# Fitting a nanobody to a thioesterase's beta sheet

How can a binder cover a hydrophobic patch ringed by both positive and negative charges? That is the problem posed by this site on acyl-coenzyme A thioesterase THEM4 from Carboxydothermus. Nothing here is measured: all structures and outcomes are computed predictions.

Target sequence, possibly a single domain: MNEEEKSPNYCFACGKDNPYGLKLEFSYINDEAVAEFTARPEHQGYNGVMHGGLIATLLDEAMAQWLSFNGVRAVTAEMSIKFKKPVPIGVPLTVKGKMIYKKRKIYEMEGYVFGPEEQILAFAVAKFWQTEGEK

Starting nanobody: QVQLVESGGGLVQAGGSLRLSCAASGSISDFDIVGWYRQAPGKQREVVATSIDPDNAMYADSVKGRFTISRDNDKNTVDLQMNNLKPEDTADYYCRAVQLTTSSGVLEYWGQGTQVTVSS

This is the structural model for those sequences.
Amino acid sequence: MNEEEKSPNYCFACGKDNPYGLKLEFSYINDEAVAEFTARPEHQGYNGVMHGGLIATLLDEAMAQWLSFNGVRAVTAEMSIKFKKPVPIGVPLTVKGKMIYKKRKIYEMEGYVFGPEEQILAFAVAKFWQTEGEK
Amino acid sequence: QVQLVESGGGLVQAGGSLRLSCAASGSISDFDIVGWYRQAPGKQREVVATSIDPDNAMYADSVKGRFTISRDNDKNTVDLQMNNLKPEDTADYYCRAVQLTTSSGVLEYWGQGTQVTVSS
Repeated sequence: MNEEEKSPNYCFACGKDNPYGLKLEFSYINDEAVAEFTARPEHQGYNGVMHGGLIATLLDEAMAQWLSFNGVRAVTAEMSIKFKKPVPIGVPLTVKGKMIYKKRKIYEMEGYVFGPEEQILAFAVAKFWQTEGEK
Repeated sequence: QVQLVESGGGLVQAGGSLRLSCAASGSISDFDIVGWYRQAPGKQREVVATSIDPDNAMYADSVKGRFTISRDNDKNTVDLQMNNLKPEDTADYYCRAVQLTTSSGVLEYWGQGTQVTVSS
């Protein structure tokens, strides 16, 4: 399987070709992966608020994107999420991911979802396990 | 500004126990993430335990079942109970705390460390 066949284009979180995907676009700024996102009505769990599982997807992808920007291929091994406040549909969010520490093939990551005026809505700590493709 | 001060380190025989405490100058209820890290001589600092609330913690594989992170509201500390200590647990232990505010104000604090030596 060559590099072309491993394209993230169908990734639910960042894939541009996935018709049902979130199409997140991350930038690498000050050693953080950062994306803007506004949830649409089809992303809701309870009426008017984003589904908790999709909030988890935002957090997981932000942390994974940091690894990707740094040439690290990894899988999520463990994630703990705190849902501090509801994430409203239609509200601009800033999603961030960063690395805290690594030891051998294990990366400790943190992720954050901020609402308007940089209010923290949700965050995560996670372990990622490096697989291959370190460069 | 919050200050973190670790205590409880020392010399202990293998198989013994120690309880580390991390005293905070502010209220520990203001921290969103707390953790304990360690650094042995000649090695990189590594995560030991991370907690996002009193009932939710993640541990390094090497300490699972032996170490427990907790918050002590009466003493206003973040504690690390270390049981069945092994020589490879010998390290400087550091407390970390994070307050999440505005995105520009993610505030991270570290203690200065406390030494743990486990003799065989």

Numbering is sequential along each chain, not by an antibody scheme. Each candidate is made from and compared with the current lead, initially the starting nanobody.

## The CDR3 loop

Q: Binder Arg96 lies against target Ile100 and forms a salt bridge with Glu110. Binder Thr101 grazes target Glu118, and Ser103 rests on target Phe114. What does R96F/T101V/S103D do?

A: It ranks far worse, and the binder cannot be placed reliably. Phenylalanine cannot pair with target Glu110, a plausible cause, though the substitutions are not tested separately.

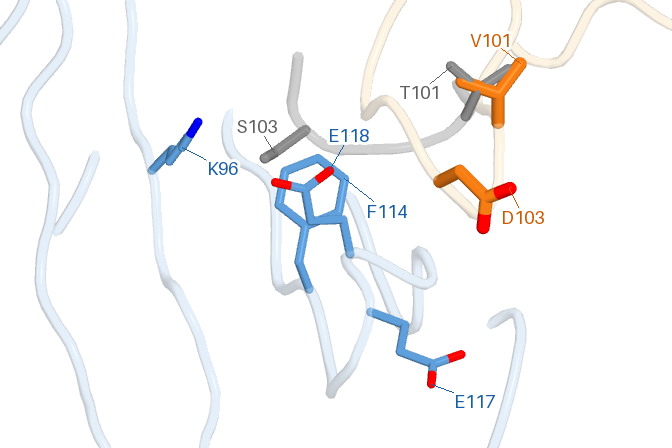
S103D/T101V laid onto the lead's pose near target Lys96, Phe114 and Glu118, with old side chains gray, new ones orange and target residues blue. Here and below, any dashes link polar atoms that lie close in one sampled model; the discussion ignores those that don't recur across predictions.

Q: Binder Phe31 has no consistent partner, while Thr102 meets target Glu118 and Ser103 meets target Phe114. How does F31L/T102P/S103G fare?

A: It ranks about the same, so the current lead stays. Leu31 remains unengaged, Pro102 skims target Glu117 and Glu118, and Gly103 hydrogen-bonds backbone to backbone with Glu117. Binder Tyr37 also reaches target Ile100. These gains may offset the lost packing.

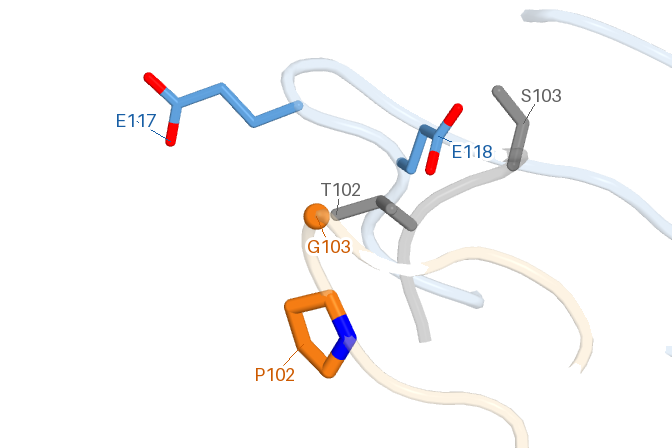
S103G/T102P near target Glu117 and Glu118, with the old binder laid onto the new pose.

Q: T101L/T102P replaces both binder threonines beside target Glu118. What follows?

A: The candidate ranks lower. Leu101 grazes Glu118 as before, and Pro102 only brushes target Glu117 and Glu118. Perhaps rigid proline is harder to accommodate without a flexible glycine beside it.

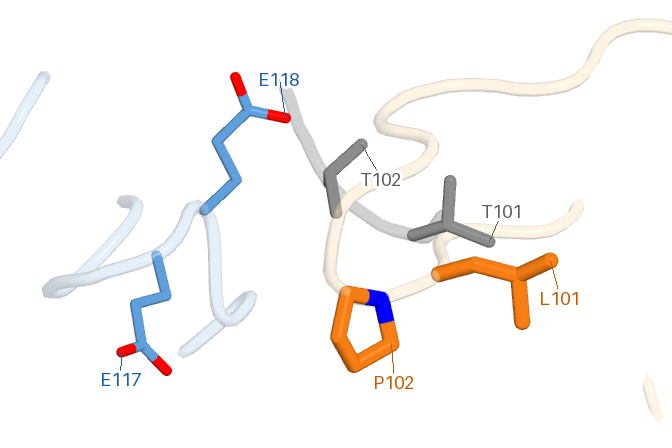
T102P/T101L beside target Glu117 and Glu118.

## CDR2 and CDR3 across the strands

Q: Binder Ile52 nestles among target Ser80, Ile81, Lys82, Phe123 and Val125, while Thr101 just reaches target Glu118. Where does I52L/T101K rank?

A: It ranks worse, although both positions keep their partners. The contacts do not explain this, but leucine's different branching may fit the strands less well.

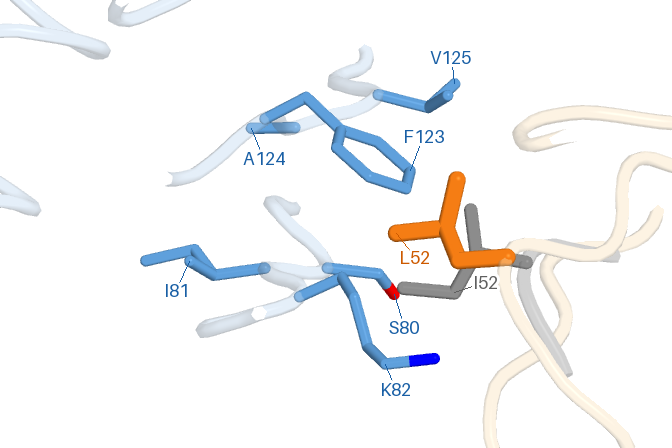
I52L among target Ser80, Ile81, Lys82, Phe123 and Val125.

Q: Binder Met58 covers target Glu78, Val125 and Ala126, and Leu100 covers target Tyr112, Ile120 and Phe123. What comes of M58A/L100F?

A: The pair is computed to be unfavorable. Phe100 keeps the same neighbors, but Ala58 has no lasting contact. Binder Thr50 loses target Glu108 and Val125, and Tyr59 loses its backbone hydrogen bond to target Lys127. Methionine's long side chain may help seat all of CDR2.

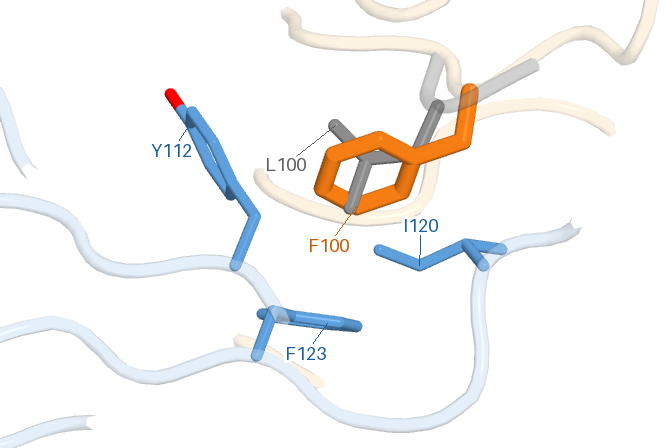
L100F against target Tyr112, Ile120 and Phe123.

Q: I52V/R96K alters the binder's isoleucine over target Ser80 and Phe123, and its arginine at target Glu110. How does it compare?

A: It ranks far lower, with no dependable binding pose. Both substitutions look conservative, but valine is smaller and lysine lacks arginine's broad hydrogen-bonding head. Either difference could matter.

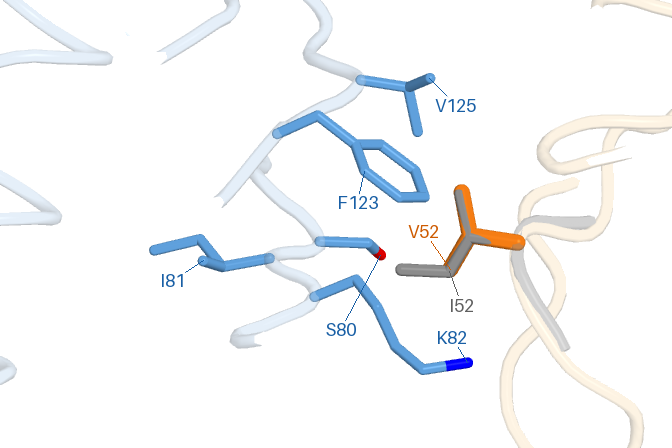
I52V laid onto the lead's pose near target Ser80, Lys82, Phe123 and Val125.

Q: Binder Ile52 contacts the strands around target Lys82, and Thr101 and Thr102 sit by target Glu118. What is the effect of I52L/T101E/T102Y?

A: This candidate ranks worse. Leu52 loses Lys82, Glu101 only grazes Glu118, and Tyr102 leans on target Gln119 instead. Poorer packing in either loop could be responsible.

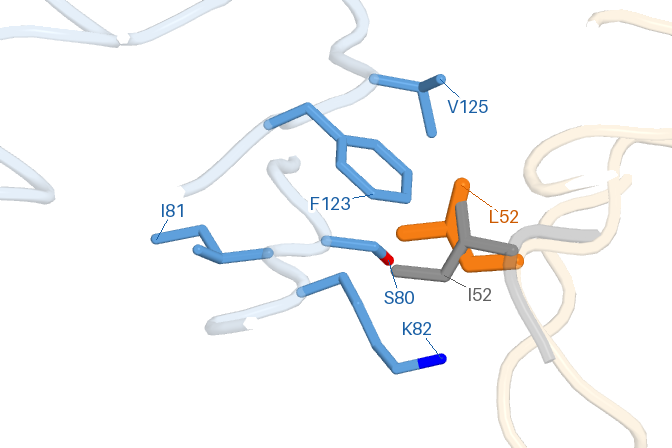
I52L beside target Ser80, Ile81, Lys82, Phe123 and Val125.

Q: Binder Ile52 and Met58 both touch target Val125, and the methionine also lies along target Glu78. What about I52L/M58D?

A: It is computed to be strongly unfavorable. Asp58 forms a salt bridge with target Lys127 but sits near the negative Glu78, and Leu52 again loses target Lys82. Binder Thr50 and Tyr59 lose their hydrogen bonds, while binder Lys64 is no longer near Lys127. Repulsion and lost packing probably outweigh the new charge pair.

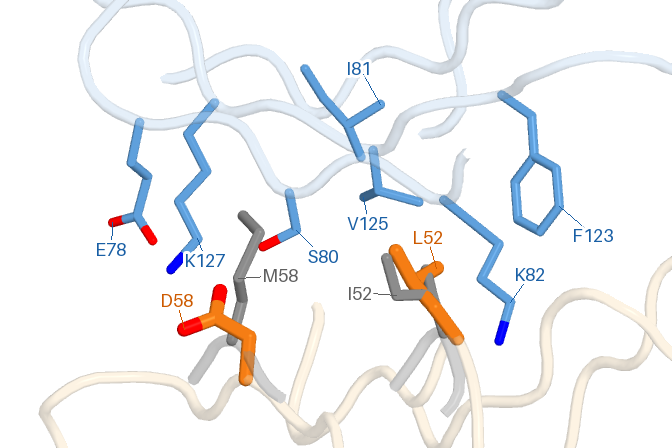
I52L/M58D with target Glu78, Lys82, Val125 and Lys127.

## The CDR3 tip and base

Q: Binder Ser103 rests on target Phe114, and Ser104 has no regular partner. How does S103H/S104K rank?

A: The ranking is essentially unchanged, and the current lead stays. His103 brushes target Glu117 and Glu118, and Lys104 brushes Glu118. The serine's contact with Phe114 seems dispensable.

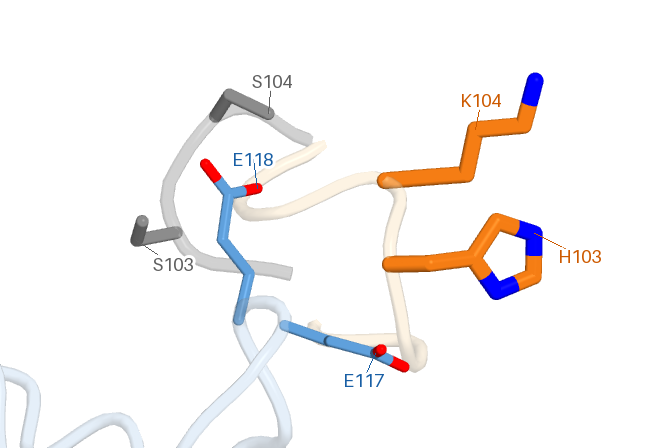
S103H/S104K near target Glu117 and Glu118, with the old binder laid onto the new pose.

Q: Binder Thr50, in CDR2, hydrogen-bonds to target Glu108 and touches Val125. Binder Arg96 and Thr102 meet target Glu110 and Glu118, respectively. What does T50K/R96M/T102R bring?

A: It ranks far worse and yields no trustworthy pose. Losing the salt bridge at 96 or crowding a lysine into threonine's space might explain why.

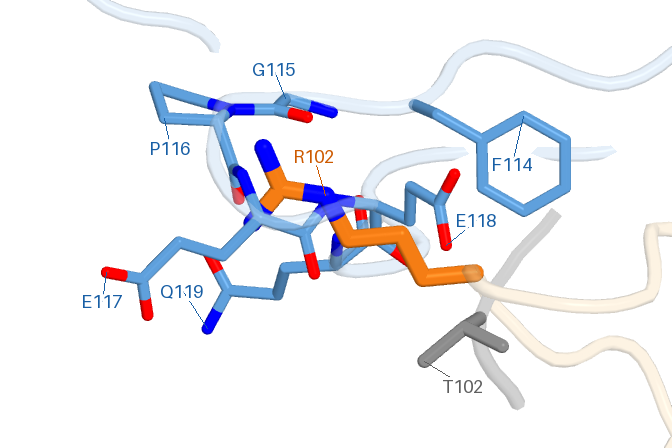
T102R laid onto the lead's pose beside target Phe114 through Gln119.

Q: Binder Arg96 engages target Ile100 and Glu110, while binder Leu100 meets target Tyr112, Ile120 and Phe123. How does R96K/L100I fare?

A: It ranks lower. The binder's new Ile100 adds target Phe114 to its partners, but Lys96 hardly reaches its own and makes no salt bridge. That loss looks the likelier cause.

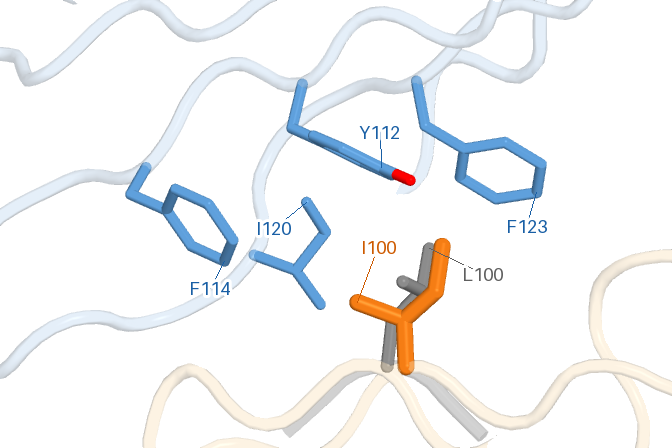
L100I among target Tyr112, Phe114, Ile120 and Phe123.

## The charged rim and the aromatic patch

Q: Binder Asp32, in CDR1, pairs with target Lys84 and touches Phe123, while binder Asp53 pairs with target Lys82. What happens with D32T/D53A?

A: The candidate ranks far lower, and its placement is uncertain. Neither new residue can form a salt bridge, suggesting that one or both acids help anchor the binder.

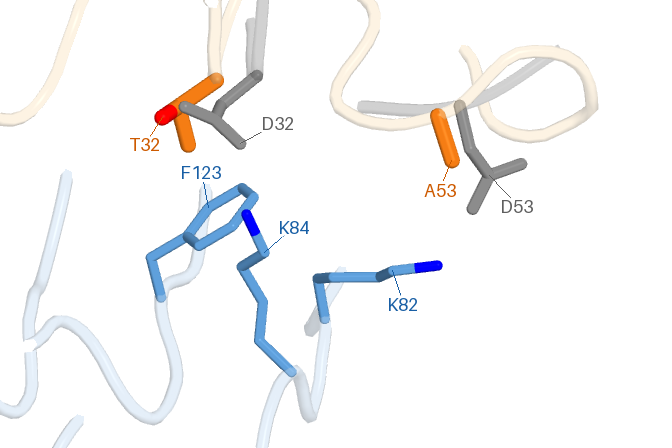
D32T/D53A near target Lys82, Lys84 and Phe123.

Q: Binder Met58 lies across target Glu78, Val125 and Ala126, and Leu100 across target Tyr112, Ile120 and Phe123. Where does M58W/L100V land?

A: It is computed to be strongly unfavorable, and no reliable complex emerges. Tryptophan may be too bulky, valine too short, or both.

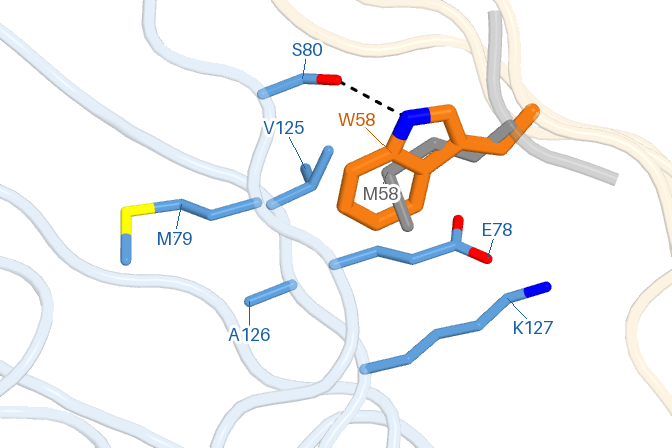
M58W near target Glu78, Val125, Ala126 and Lys127.

Q: D32V/M58K replaces the binder's partners for target Lys84 and Glu78, respectively. What is the result?

A: It ranks worse. Val32 keeps target Phe123 but loses the salt bridge, and Lys58 merely skims target Glu78 and Ser80. Binder Val47 and Ser104 gain backbone hydrogen bonds to target Tyr101 and Lys96, but binder Tyr59 loses its bond, and Leu100 trades target Phe123 for Phe114. The binder seems to shift without making up its losses.

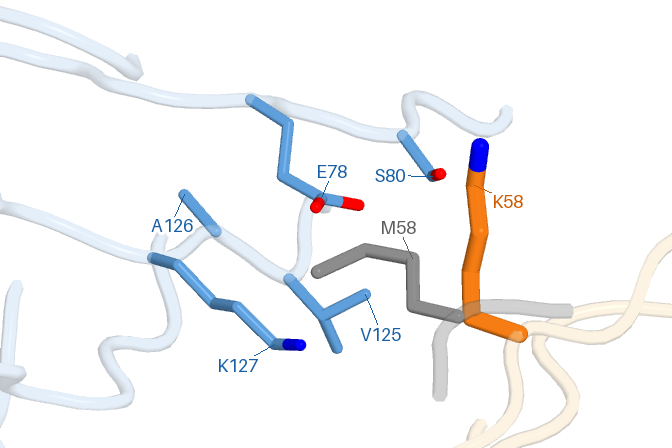
M58K near target Glu78, Ser80, Val125 and Lys127.

Q: Binder Tyr59 makes a backbone hydrogen bond to target Lys127, and Thr101 and Thr102 border target Glu118. How does Y59W/T101L/T102S compare?

A: It ranks better and becomes the current lead. Trp59 keeps the backbone bond, Leu101 grazes Glu118, and Ser102 rests against it. These unchanged contacts leave the gain unexplained, and no single substitution can take the credit.

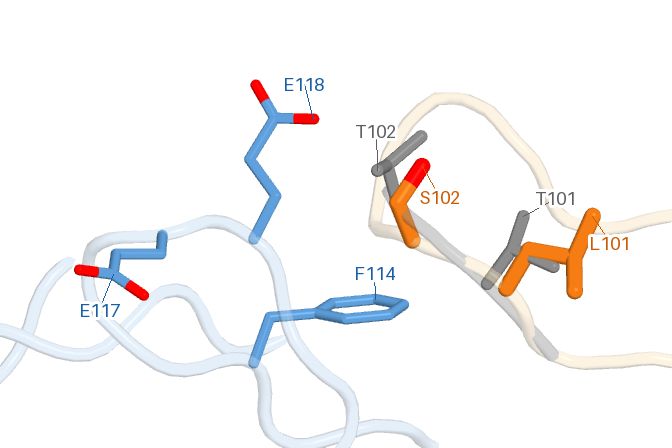
T102S/T101L near target Phe114, Glu117 and Glu118.

Q: Binder Asp32 meets target Lys84 and Phe123, and Leu100 meets target Tyr112, Ile120 and Phe123. What does D32E/L100I do to the new lead?

A: The candidate ranks higher and is carried forward. Glu32 preserves the salt bridge and packing, while binder Ile100 adds target Phe114. Broader hydrophobic contact or glutamate's longer reach may help. The result also fits the idea that R96K handicaps the earlier L100I candidate.

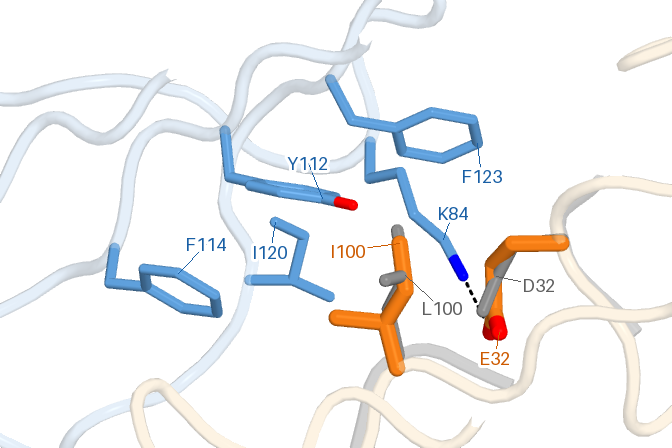
L100I/D32E with target Lys84, Tyr112, Phe114, Ile120 and Phe123.

## The whole interface

The best design carries D32E/Y59W/L100I/T101L/T102S and ranks far better than the start, with a confidently predicted interface.

Its sequence: QVQLVESGGGLVQAGGSLRLSCAASGSISDFEIVGWYRQAPGKQREVVATSIDPDNAMWADSVKGRFTISRDNDKNTVDLQMNNLKPEDTADYYCRAVQILSSSGVLEYWGQGTQVTVSS

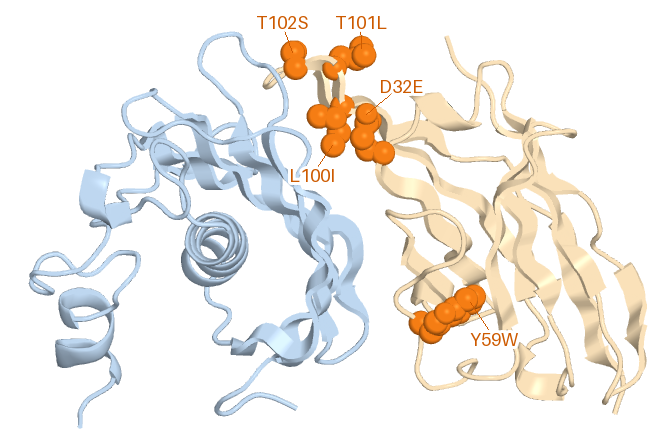
The final complex, with the target pale blue, the binder pale orange and side chains that differ from the start as orange spheres.

The predictions favor medium-sized hydrophobic side chains over the sheet. Binder Ile33, Ile52 and Met58 cover the area around target Phe123 and Val125, and binder Ile100 fits among target Tyr112, Phe114, Ile120 and Phe123.

Around this core, they favor matched polar partners: acids at binder 32, 53 and 46 for target Lys84, Lys82 and Lys103, arginine at 96 for target Glu110, and the hydroxyls of Tyr37 and Thr50 for target Glu108. Binder Trp59, Leu101 and Ser102 are favored as a group, while positions 103 and 104 tolerate some variety.

The predictions disfavor every candidate that replaces binder Ile52, Met58 or Arg96, or removes the acid at 32. Those substitutions always come with others, so individual blame remains an inference, but the pattern favors preserving side-chain shape as well as charge.